Client: The target is a lipoate--protein ligase from Archaea, possibly one domain of it: MRTITHVYKPKDGKMIRVILALDNGKISKVVFAGDFFIDPPEKIKELENTLNGKGIEEALHLIETLLGEKVNLIGCSIEDFKKALHEAYTKSRA
The starting binder is a 90-residue minibinder: MAEFFKNLTEEQRRALRPFAVNLEHEIEQGVADEEVVDGKFNLLLELLGKGPAAEGFKKMIEEVKKVYGTPEAKKALEDIVAFIKDVLAQ

Co-folded model of the target and the binder:
């Protein structure tokens, strides 16, 4: 099992850090950290838990769903989270 | 320190809670290093604007910076989270 760390910077001085581990091409651990606030704040843990066991295509769709309704994102956008995860995934496969 | 946070606006309260809970999660996951923490501090300061709350928070930031990279950093961050949660409970 291999854990990688990737940093995505969508704006000057902003960043999302993704810690990603894959098991047979599916997410076994993911953590998002960095220059954002999520409200309600418990949503970040819900997102990370929901992505466990998912392949990348499903994971990207789940980010849209889980962050796209009744969630206020500050600092970074839903697209930023998707790009950060996708880049981390690509890096972990290389 | 409590006097700096005595007259929080609704908007300031809405920034402080996600800051505290999101930072707490990052501490628990072992990813709250200097870069992540500095980024969250700067984002919170942007949202607090000017005034006593921002000044009080800057003082707390300066104390944390003294212990970055030491075993004491985790407790210092946990203390900030606990303090902010207490402020919000008022």
């Amino acid at each position: 099992m291999r854990t990688i760390t990737h940093v995505y910077k969508p704006k000057d001085g902003k960043m999302i850090r993704v810690i990603l581990a894959l098991d047979n091409g599916k997410i076994s651990k993911v953590v998002f950290a960095g220059d954002f606030f999520i409200d309600p704040p418990e949503k970040i843990k819900e997102l990370e838990n929901t992505l466990n066991g998912k392949g990348i295509e499903e994971a990207l769709h789940l980010i849209e769903t889980l962050l796209g309704e009744k969630v206020n994102l500050i600092g970074c956008s839903i697209e930023d989270f998707k790009k950060a995860l996708h880049e981390a995934y690509t890096k972990s496969r290389a | 320190m409590a006097e700096f946070f005595k007259n929080l606006t609704e908007e300031q309260r809405r920034a402080l809670r996600p800051f505290a809970v999101n930072l707490e999660h990052e501490i628990e996951q072992g990813v709250a290093d200097e870069e992540v923490v500095d980024g969250k501090f700067n984002l919170l300061l942007e949202l607090l604007g000017k005034g006593p709350a921002a000044e009080g928070f800057k003082k707390m930031i300066e104390e944390v910076k003294k212990v970055y990279g030491t075993p004491e950093a985790k407790k210092a961050l946990e203390d900030i989270v606990a303090f902010i949660k207490d402020v919000l409970a008022q």
Which part of the target does it cover?

Consultant: Mostly a strand surface and a neighboring helix. Target Ile19, Val31, Ala33, Phe37 and Ile74 offer nonpolar surface, while Arg17, Lys14, Glu42, Lys45 and Glu48 add charge. The binder reaches them with helix 1, the loop after it, and helix 2. Every structure and every binding effect discussed here is computed, plausible perhaps, but not measured. A variant becomes the template only if it is predicted to be better.

Client: Start with E26M+L44K. Glu26, on helix 1, lies against target Ala33 and hydrogen-bonds to the backbone of Gly34. Leu44, on helix 2, rests on target Phe37.

Consultant: A large predicted loss, so the template stays. Met26 still meets Ala33 but drops the Gly34 bond, and Lys44 remains against Phe37. Probably the missing polar contact hurts, since methionine's side chain cannot replace it; the share due to L44K is unknown.

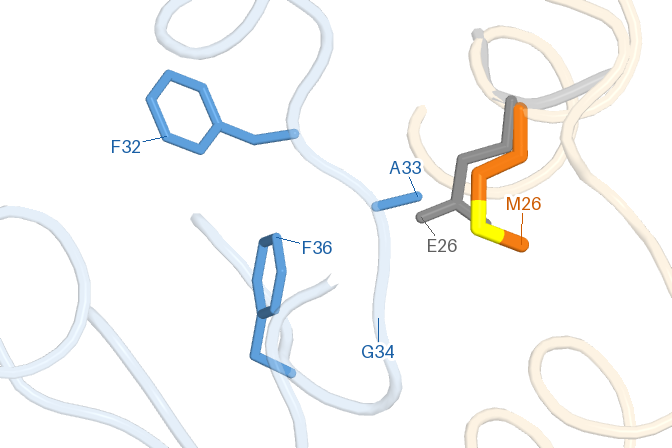
Close-up of E26M, old side chain gray and new one orange, with target Phe32, Ala33, Gly34 and Phe36 in blue. Each close-up shows one of several predicted models, with close polar atoms joined by dashes; the text follows the consensus of the predictions, so the two can differ.

Client: Next, V36T+L43F, both on helix 2. Val36 touches target Met15, Arg17 and Ala33; Leu43 touches Phe36, Phe37, Ile74 and Gly75.

Consultant: Predicted affinity falls, though not drastically. Thr36 swaps its nonpolar contacts for a hydrogen bond to target Arg17. Phe43 leaves Phe36 and meets Lys14 instead. A polar threonine may suit this nonpolar patch less well, but the two changes cannot be separated.

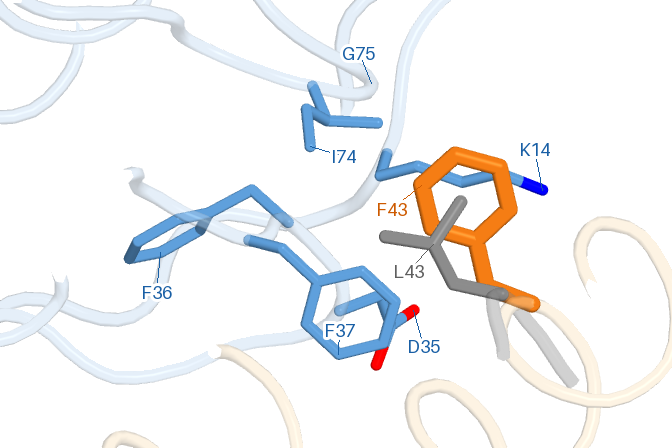
Close-up of L43F with target Lys14, Asp35, Phe36, Phe37, Ile74 and Gly75.

Client: What about E26W+E35V? Glu26 has the Ala33 and Gly34 contacts already described. Glu35, at the start of helix 2, touches target Met15 and forms a salt bridge with target Arg17.

Consultant: This variant is much less likely to bind, by the model. Trp26 gains contacts with Gly34 and Phe36 and bonds to the backbone of Phe32, while Val35 keeps only Met15. Losing the charge pair with Arg17 is a likely cost, as valine is uncharged.

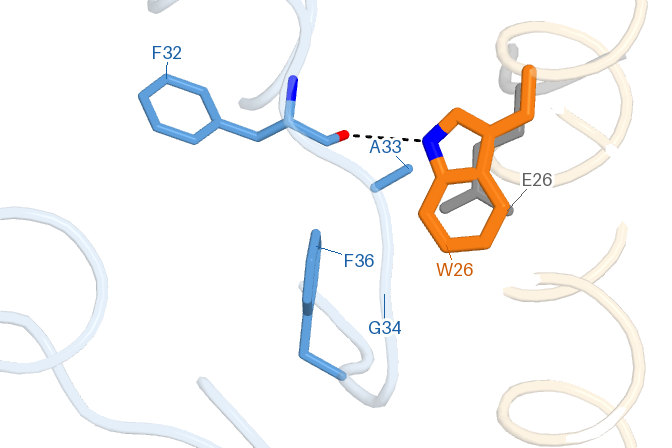
Close-up of E26W with target Phe32, Ala33, Gly34 and Phe36.

Client: Then N22Y+E46W. Asn22, on helix 1, hydrogen-bonds to the backbones of target Ile38 and Pro41. Glu46, on helix 2, pairs with target Lys14.

Consultant: The pair is predicted to be strongly deleterious. Tyr22 lies against Phe36, Ile38 and Ile44 but makes neither old hydrogen bond, and Trp46 finds no lasting partner on the target. An uncharged tryptophan cannot replace the salt bridge to Lys14, which may be part of the loss.

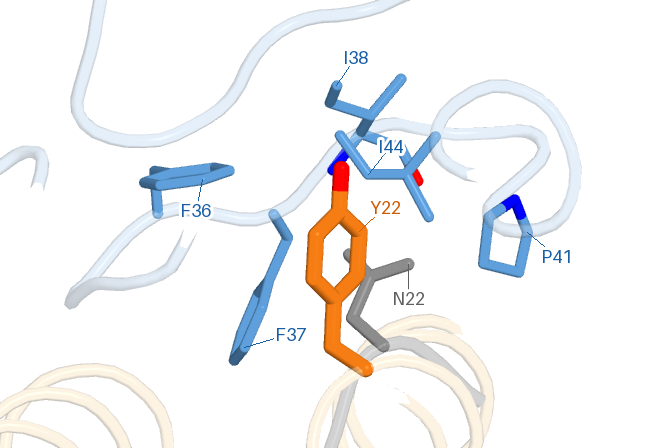
Close-up of N22Y with target Phe36, Phe37, Ile38, Pro41 and Ile44.

Client: And K40H+L43Y? Lys40, on helix 2, hydrogen-bonds to the backbones of target Gly34 and Phe36 and touches Phe37. Leu43 sits over Phe36, Phe37, Ile74 and Gly75.

Consultant: Another large predicted loss. His40 keeps the Gly34 bond and shifts toward Asp35; Tyr43 keeps Phe37, adds Lys14 and gives up the rest. The shorter histidine may simply reach less of the loop than lysine does.

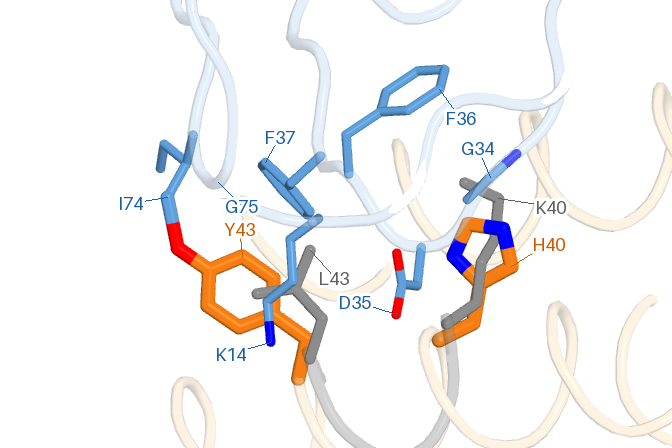
Close-up of L43Y+K40H with target Lys14, Gly34, Asp35, Phe36, Phe37, Ile74 and Gly75.

Client: Consider V31M+E35M. Val31, in the loop between helices 1 and 2, touches target Ile19, Val31 and Ala33. Glu35 has its contact with Met15 and its salt bridge with Arg17.

Consultant: Predicted affinity drops sharply. Met31 keeps all its neighbors and adds target Arg17, so contacts at that position do not account for the fall. Met35 retains Met15 but, being uncharged, not the salt bridge, which is the more plausible cause.

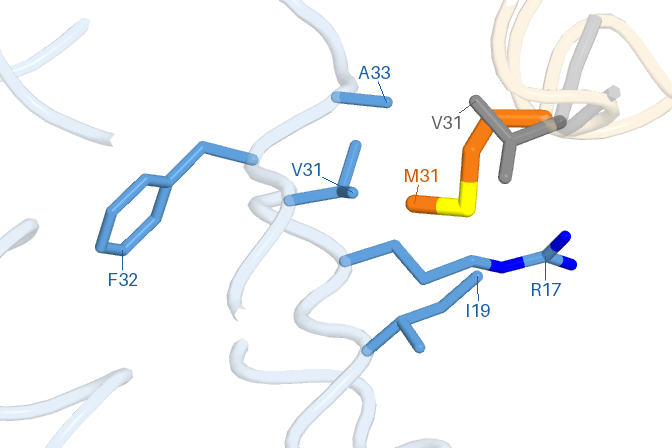
Close-up of V31M with target Arg17, Ile19, Val31, Phe32 and Ala33.

Client: How does H25M+L43K do? His25, on helix 1, touches target Ile44, Lys45 and Glu48, with a hydrogen bond to Glu48. Leu43 covers the Phe37 and Ile74 area.

Consultant: It is far less likely to bind, by the model. Neither new residue can be placed with any confidence, so there are no new contacts to interpret. One plausible factor is the lysine's charge, put where leucine met mostly nonpolar surface.

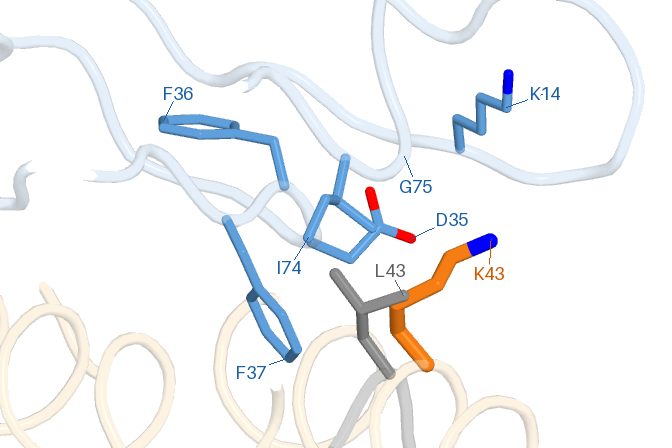
Close-up of L43K with target Lys14, Asp35, Phe36, Phe37, Ile74 and Gly75.

Client: Now A15F+V31I. Ala15, on helix 1, only grazes target Phe37; Val31 touches Ile19, Val31 and Ala33.

Consultant: Predicted to be neutral, so the template is unchanged. Phe15 reaches target Ile74, and Ile31 gains Arg17 while losing target Val31. Pro18 also loses its contact with Phe37. Small gains and losses may cancel, as valine and isoleucine are similar nonpolar residues.

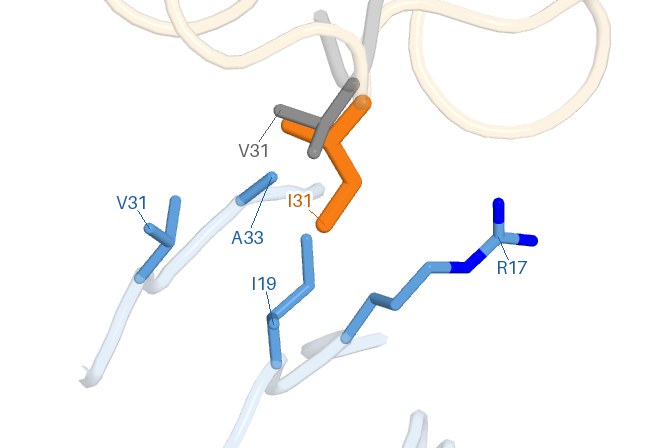
Close-up of V31I with target Arg17, Ile19, Val31 and Ala33.

Client: R17M+P18F changes two neighbors on helix 1. The binder's Arg17 touches target Pro41 and pairs with Glu42; Pro18 touches Phe37 and Asp39.

Consultant: The model expects a large loss. Met17 still meets Pro41 but cannot pair with Glu42, having no charge. Phe18 keeps both old contacts and adds Ile74, so the lost salt bridge is the likelier explanation, though not an isolated one.

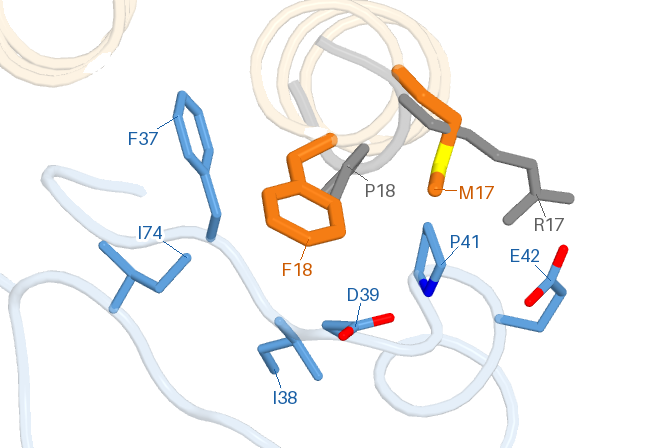
Close-up of P18F+R17M with target Phe37, Ile38, Asp39, Pro41, Glu42 and Ile74.

Client: Try E35N+L43F. Glu35 again brings the salt bridge with target Arg17, and Leu43 the contacts with Phe36, Phe37, Ile74 and Gly75.

Consultant: A plain predicted loss. Asn35 has only marginal contact with Met15, Arg17 and Asp35. Phe43 again trades Phe36 for Lys14. Asparagine is polar but neutral, so it probably cannot restore the attraction to Arg17.

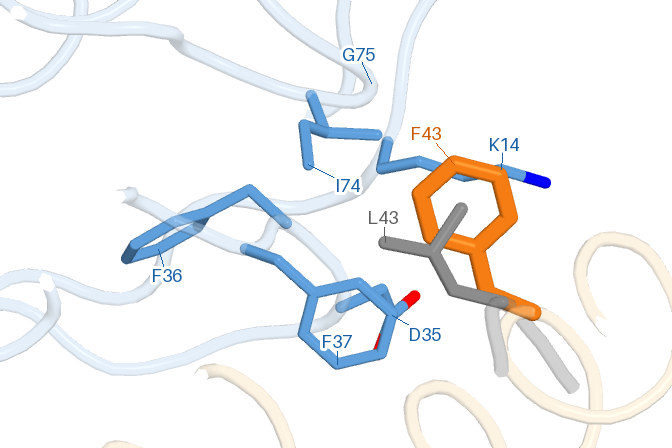
Close-up of L43F, here from the variant E35N+L43F, with target Lys14, Asp35, Phe36, Phe37, Ile74 and Gly75.

Client: And L43H+E46F? Leu43 is in the same nonpolar contacts, and Glu46 pairs with target Lys14.

Consultant: Predicted to be deleterious, moderately so. His43 touches Lys14, Phe37 and Ile74 and bonds to the backbone of Asp35; Phe46 holds no steady contact. The extra hydrogen bond evidently does not compensate, perhaps because the charge pair with Lys14 is gone.

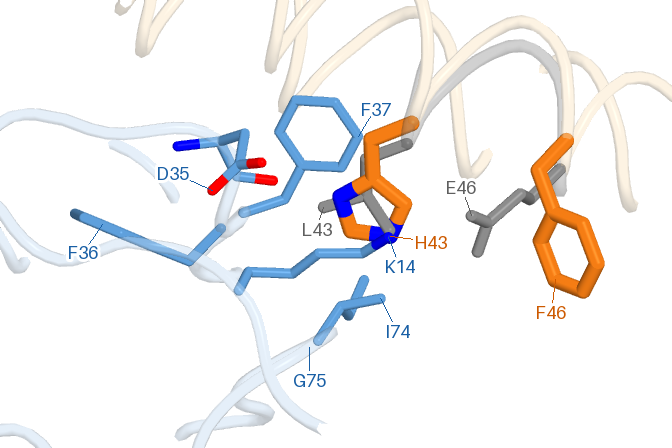
Close-up of L43H+E46F with target Lys14, Asp35, Phe36, Phe37, Ile74 and Gly75.

Client: H25N+E35K, then. His25 holds Ile44, Lys45 and Glu48; Glu35 holds Met15 and Arg17.

Consultant: Much weaker binding is predicted. Asn25 keeps only Lys45, and Lys35 makes just slight contact with Met15, Arg17 and Asp35. Lysine puts a positive charge near the target's positive Arg17, which likely repels where glutamate attracted.

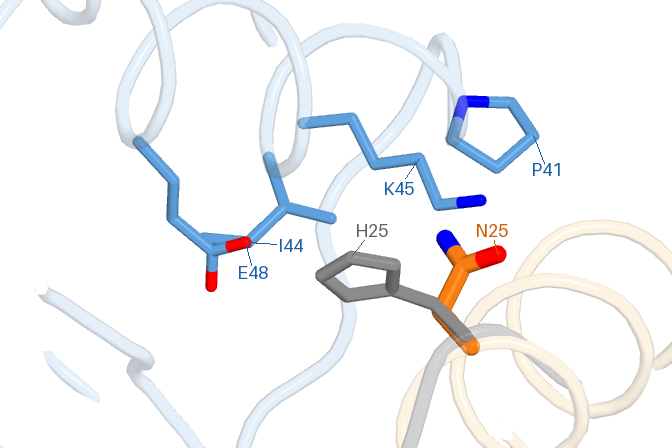
Close-up of H25N with target Pro41, Ile44, Lys45 and Glu48.

Client: E26Q+L47M looks milder. Glu26 bonds to the Gly34 backbone and touches Ala33; Leu47, on helix 2, touches Phe37 and Ile74.

Consultant: The predicted loss is large all the same. Gln26 keeps Ala33 but not the Gly34 bond, while Met47 keeps both of its contacts. Glutamine is close in size to glutamate, so the missing charge may matter, but the contacts do not fully explain so big a drop.

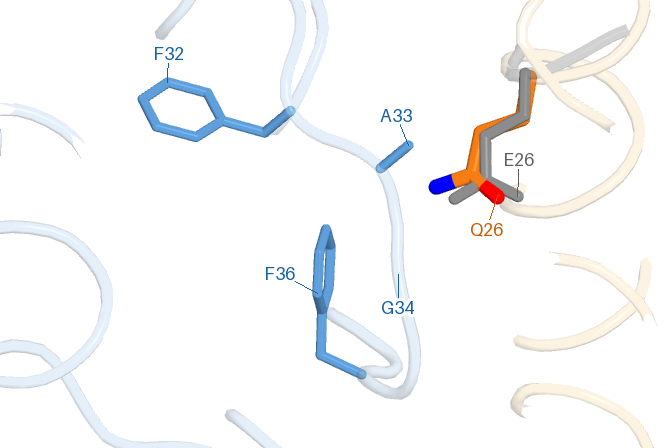
Close-up of E26Q with target Phe32, Ala33, Gly34 and Phe36.

Client: What of K40E+L44F? Lys40 bonds to the backbones of Gly34 and Phe36, and Leu44 rests on Phe37.

Consultant: By the model, binding becomes far less likely. Glu40 has only faint contact with the loop and no hydrogen bond there; Phe44 still rests on Phe37. Reversing the charge beside target Asp35 is a likely penalty.

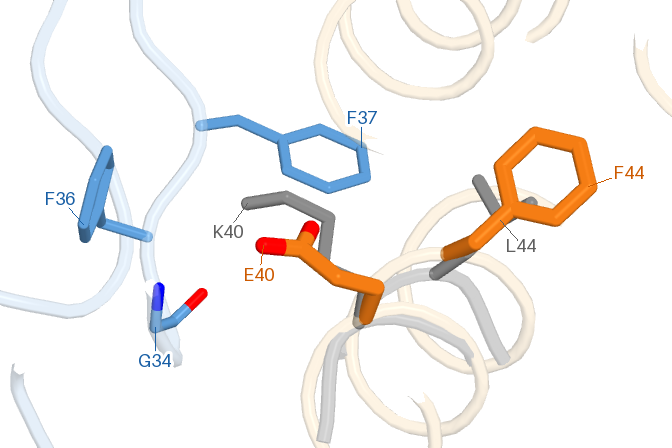
Close-up of K40E+L44F with target Gly34, Phe36 and Phe37.

Client: V36I+I80M pairs Val36, against Met15, Arg17 and Ala33, with Ile80 on helix 4, which has no steady contact with the target.

Consultant: A predicted gain, and this variant becomes the template. Ile36 keeps the same three neighbors, and Met80 still has no contact. The slightly larger nonpolar side chain may fill the patch better. Glu28 also pairs with target Lys45, but that happens in several losing variants too, so it explains little.

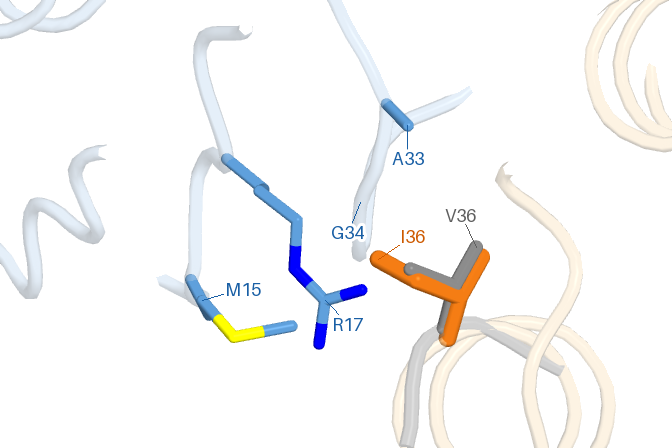
Close-up of V36I with target Met15, Arg17, Ala33 and Gly34.

Client: On that new template, E35F+I36P. Glu35 still pairs with target Arg17, and Ile36 touches Met15, Arg17 and Ala33.

Consultant: Predicted affinity falls plainly, so the template stands. Phe35 touches Thr5 and Arg17. Pro36 keeps only a hydrogen bond from its own backbone to Arg17. Proline fits poorly within most helices, which may add to the lost contacts.

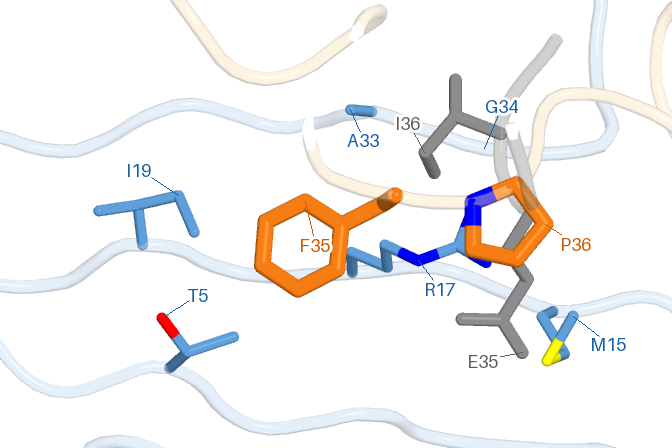
Close-up of I36P+E35F with target Thr5, Met15, Arg17, Ile19, Ala33 and Gly34.

Client: E35S+L43Y? Glu35 has the same role, and Leu43 now touches Phe36, Phe37 and Ile74.

Consultant: It is predicted to be strongly deleterious. Ser35 hardly meets Arg17. Tyr43 has more partners, adding Lys14 and Gly75, with a hydrogen bond to the Gly75 backbone, yet leaves Phe36. Short, neutral serine cannot replace the salt bridge, a probable part of the loss.

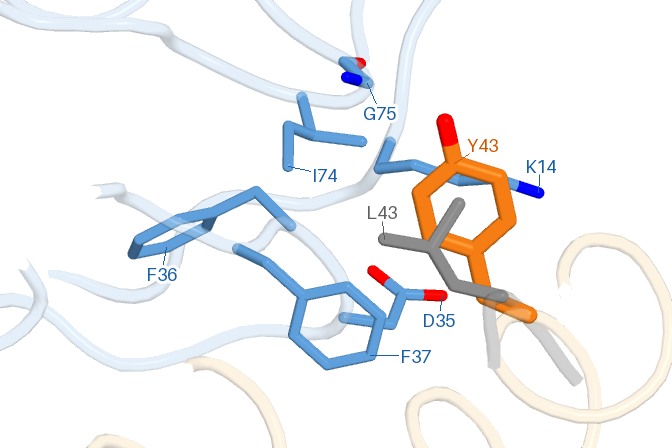
Close-up of L43Y with target Lys14, Asp35, Phe36, Phe37, Ile74 and Gly75.

Client: Now K40L+L47Y. Lys40 bonds to the Gly34 and Phe36 backbones and touches Phe37; Leu47 touches Phe37 and Ile74.

Consultant: A steep predicted loss. Leu40 touches Asp35 and Phe37 but makes no hydrogen bonds, and Tyr47 keeps only Ile74. Leucine has no polar group with which to satisfy the loop backbone, a likely reason.

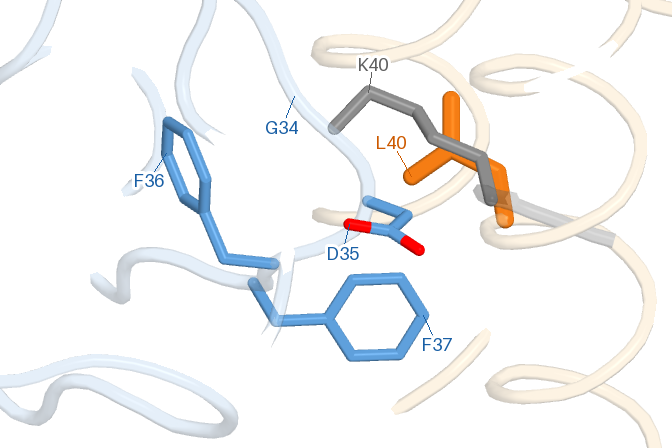
Close-up of K40L with target Gly34, Asp35, Phe36 and Phe37.

Client: And N22L+L47V? Asn22 bonds to the Ile38 and Pro41 backbones, and Leu47 touches Phe37 and Ile74.

Consultant: Predicted to be beneficial, and it replaces the template. Leu22 gives up both hydrogen bonds and settles against Phe37, Pro41 and Ile44, while Val47 has only light contact with Phe37 and Ile74. A compact nonpolar side chain probably suits these neighbors better than polar asparagine or bulky tyrosine, though L47V may contribute.

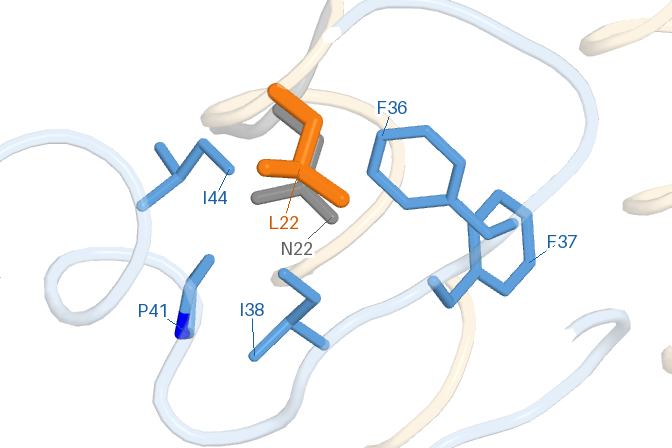
Close-up of N22L with target Phe36, Phe37, Ile38, Pro41 and Ile44.

Client: So which design ends up as the best?

Consultant: This last variant, carrying V36I+I80M+N22L+L47V, with a large predicted gain over the start: MAEFFKNLTEEQRRALRPFAVLLEHEIEQGVADEEIVDGKFNLLLEVLGKGPAAEGFKKMIEEVKKVYGTPEAKKALEDMVAFIKDVLAQ

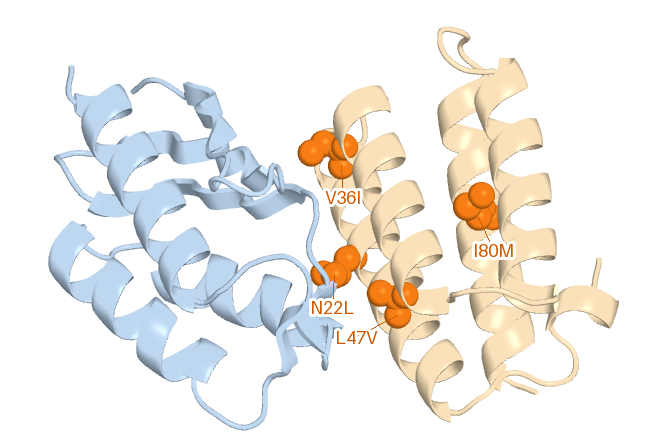
The whole final complex, target pale blue and binder pale orange, with the side chains that differ from the start as orange spheres.

Client: What does this target want from a binder?

Consultant: The predictions favor a nonpolar core with well-placed charges around it. On helix 1, position 22 favors leucine against Phe37, Pro41 and Ile44. On helix 2, position 36 favors isoleucine; threonine and proline there come with predicted losses. Leucine at 43 is best kept, since phenylalanine, tyrosine, histidine and lysine all appear in losing variants.

The charged and polar contacts deserve equal care. Glu35 facing target Arg17 is the most tested: six different replacements all lose the salt bridge, and all fall in losing variants. The predictions also favor keeping Glu26 and Lys40 for the loop backbone around Gly34, His25 for Glu48, the binder's Arg17 for Glu42, and probably Glu46 for Lys14.

They speak against swapping these for nonpolar residues or reversing their charge, and against assuming that a larger side chain with more contacts raises predicted affinity. The binder's Val31, in the loop, seems to tolerate isoleucine. Positions 44 and 47 are less clear, and because every variant carries two changes, each of these lessons remains an inference about a pair.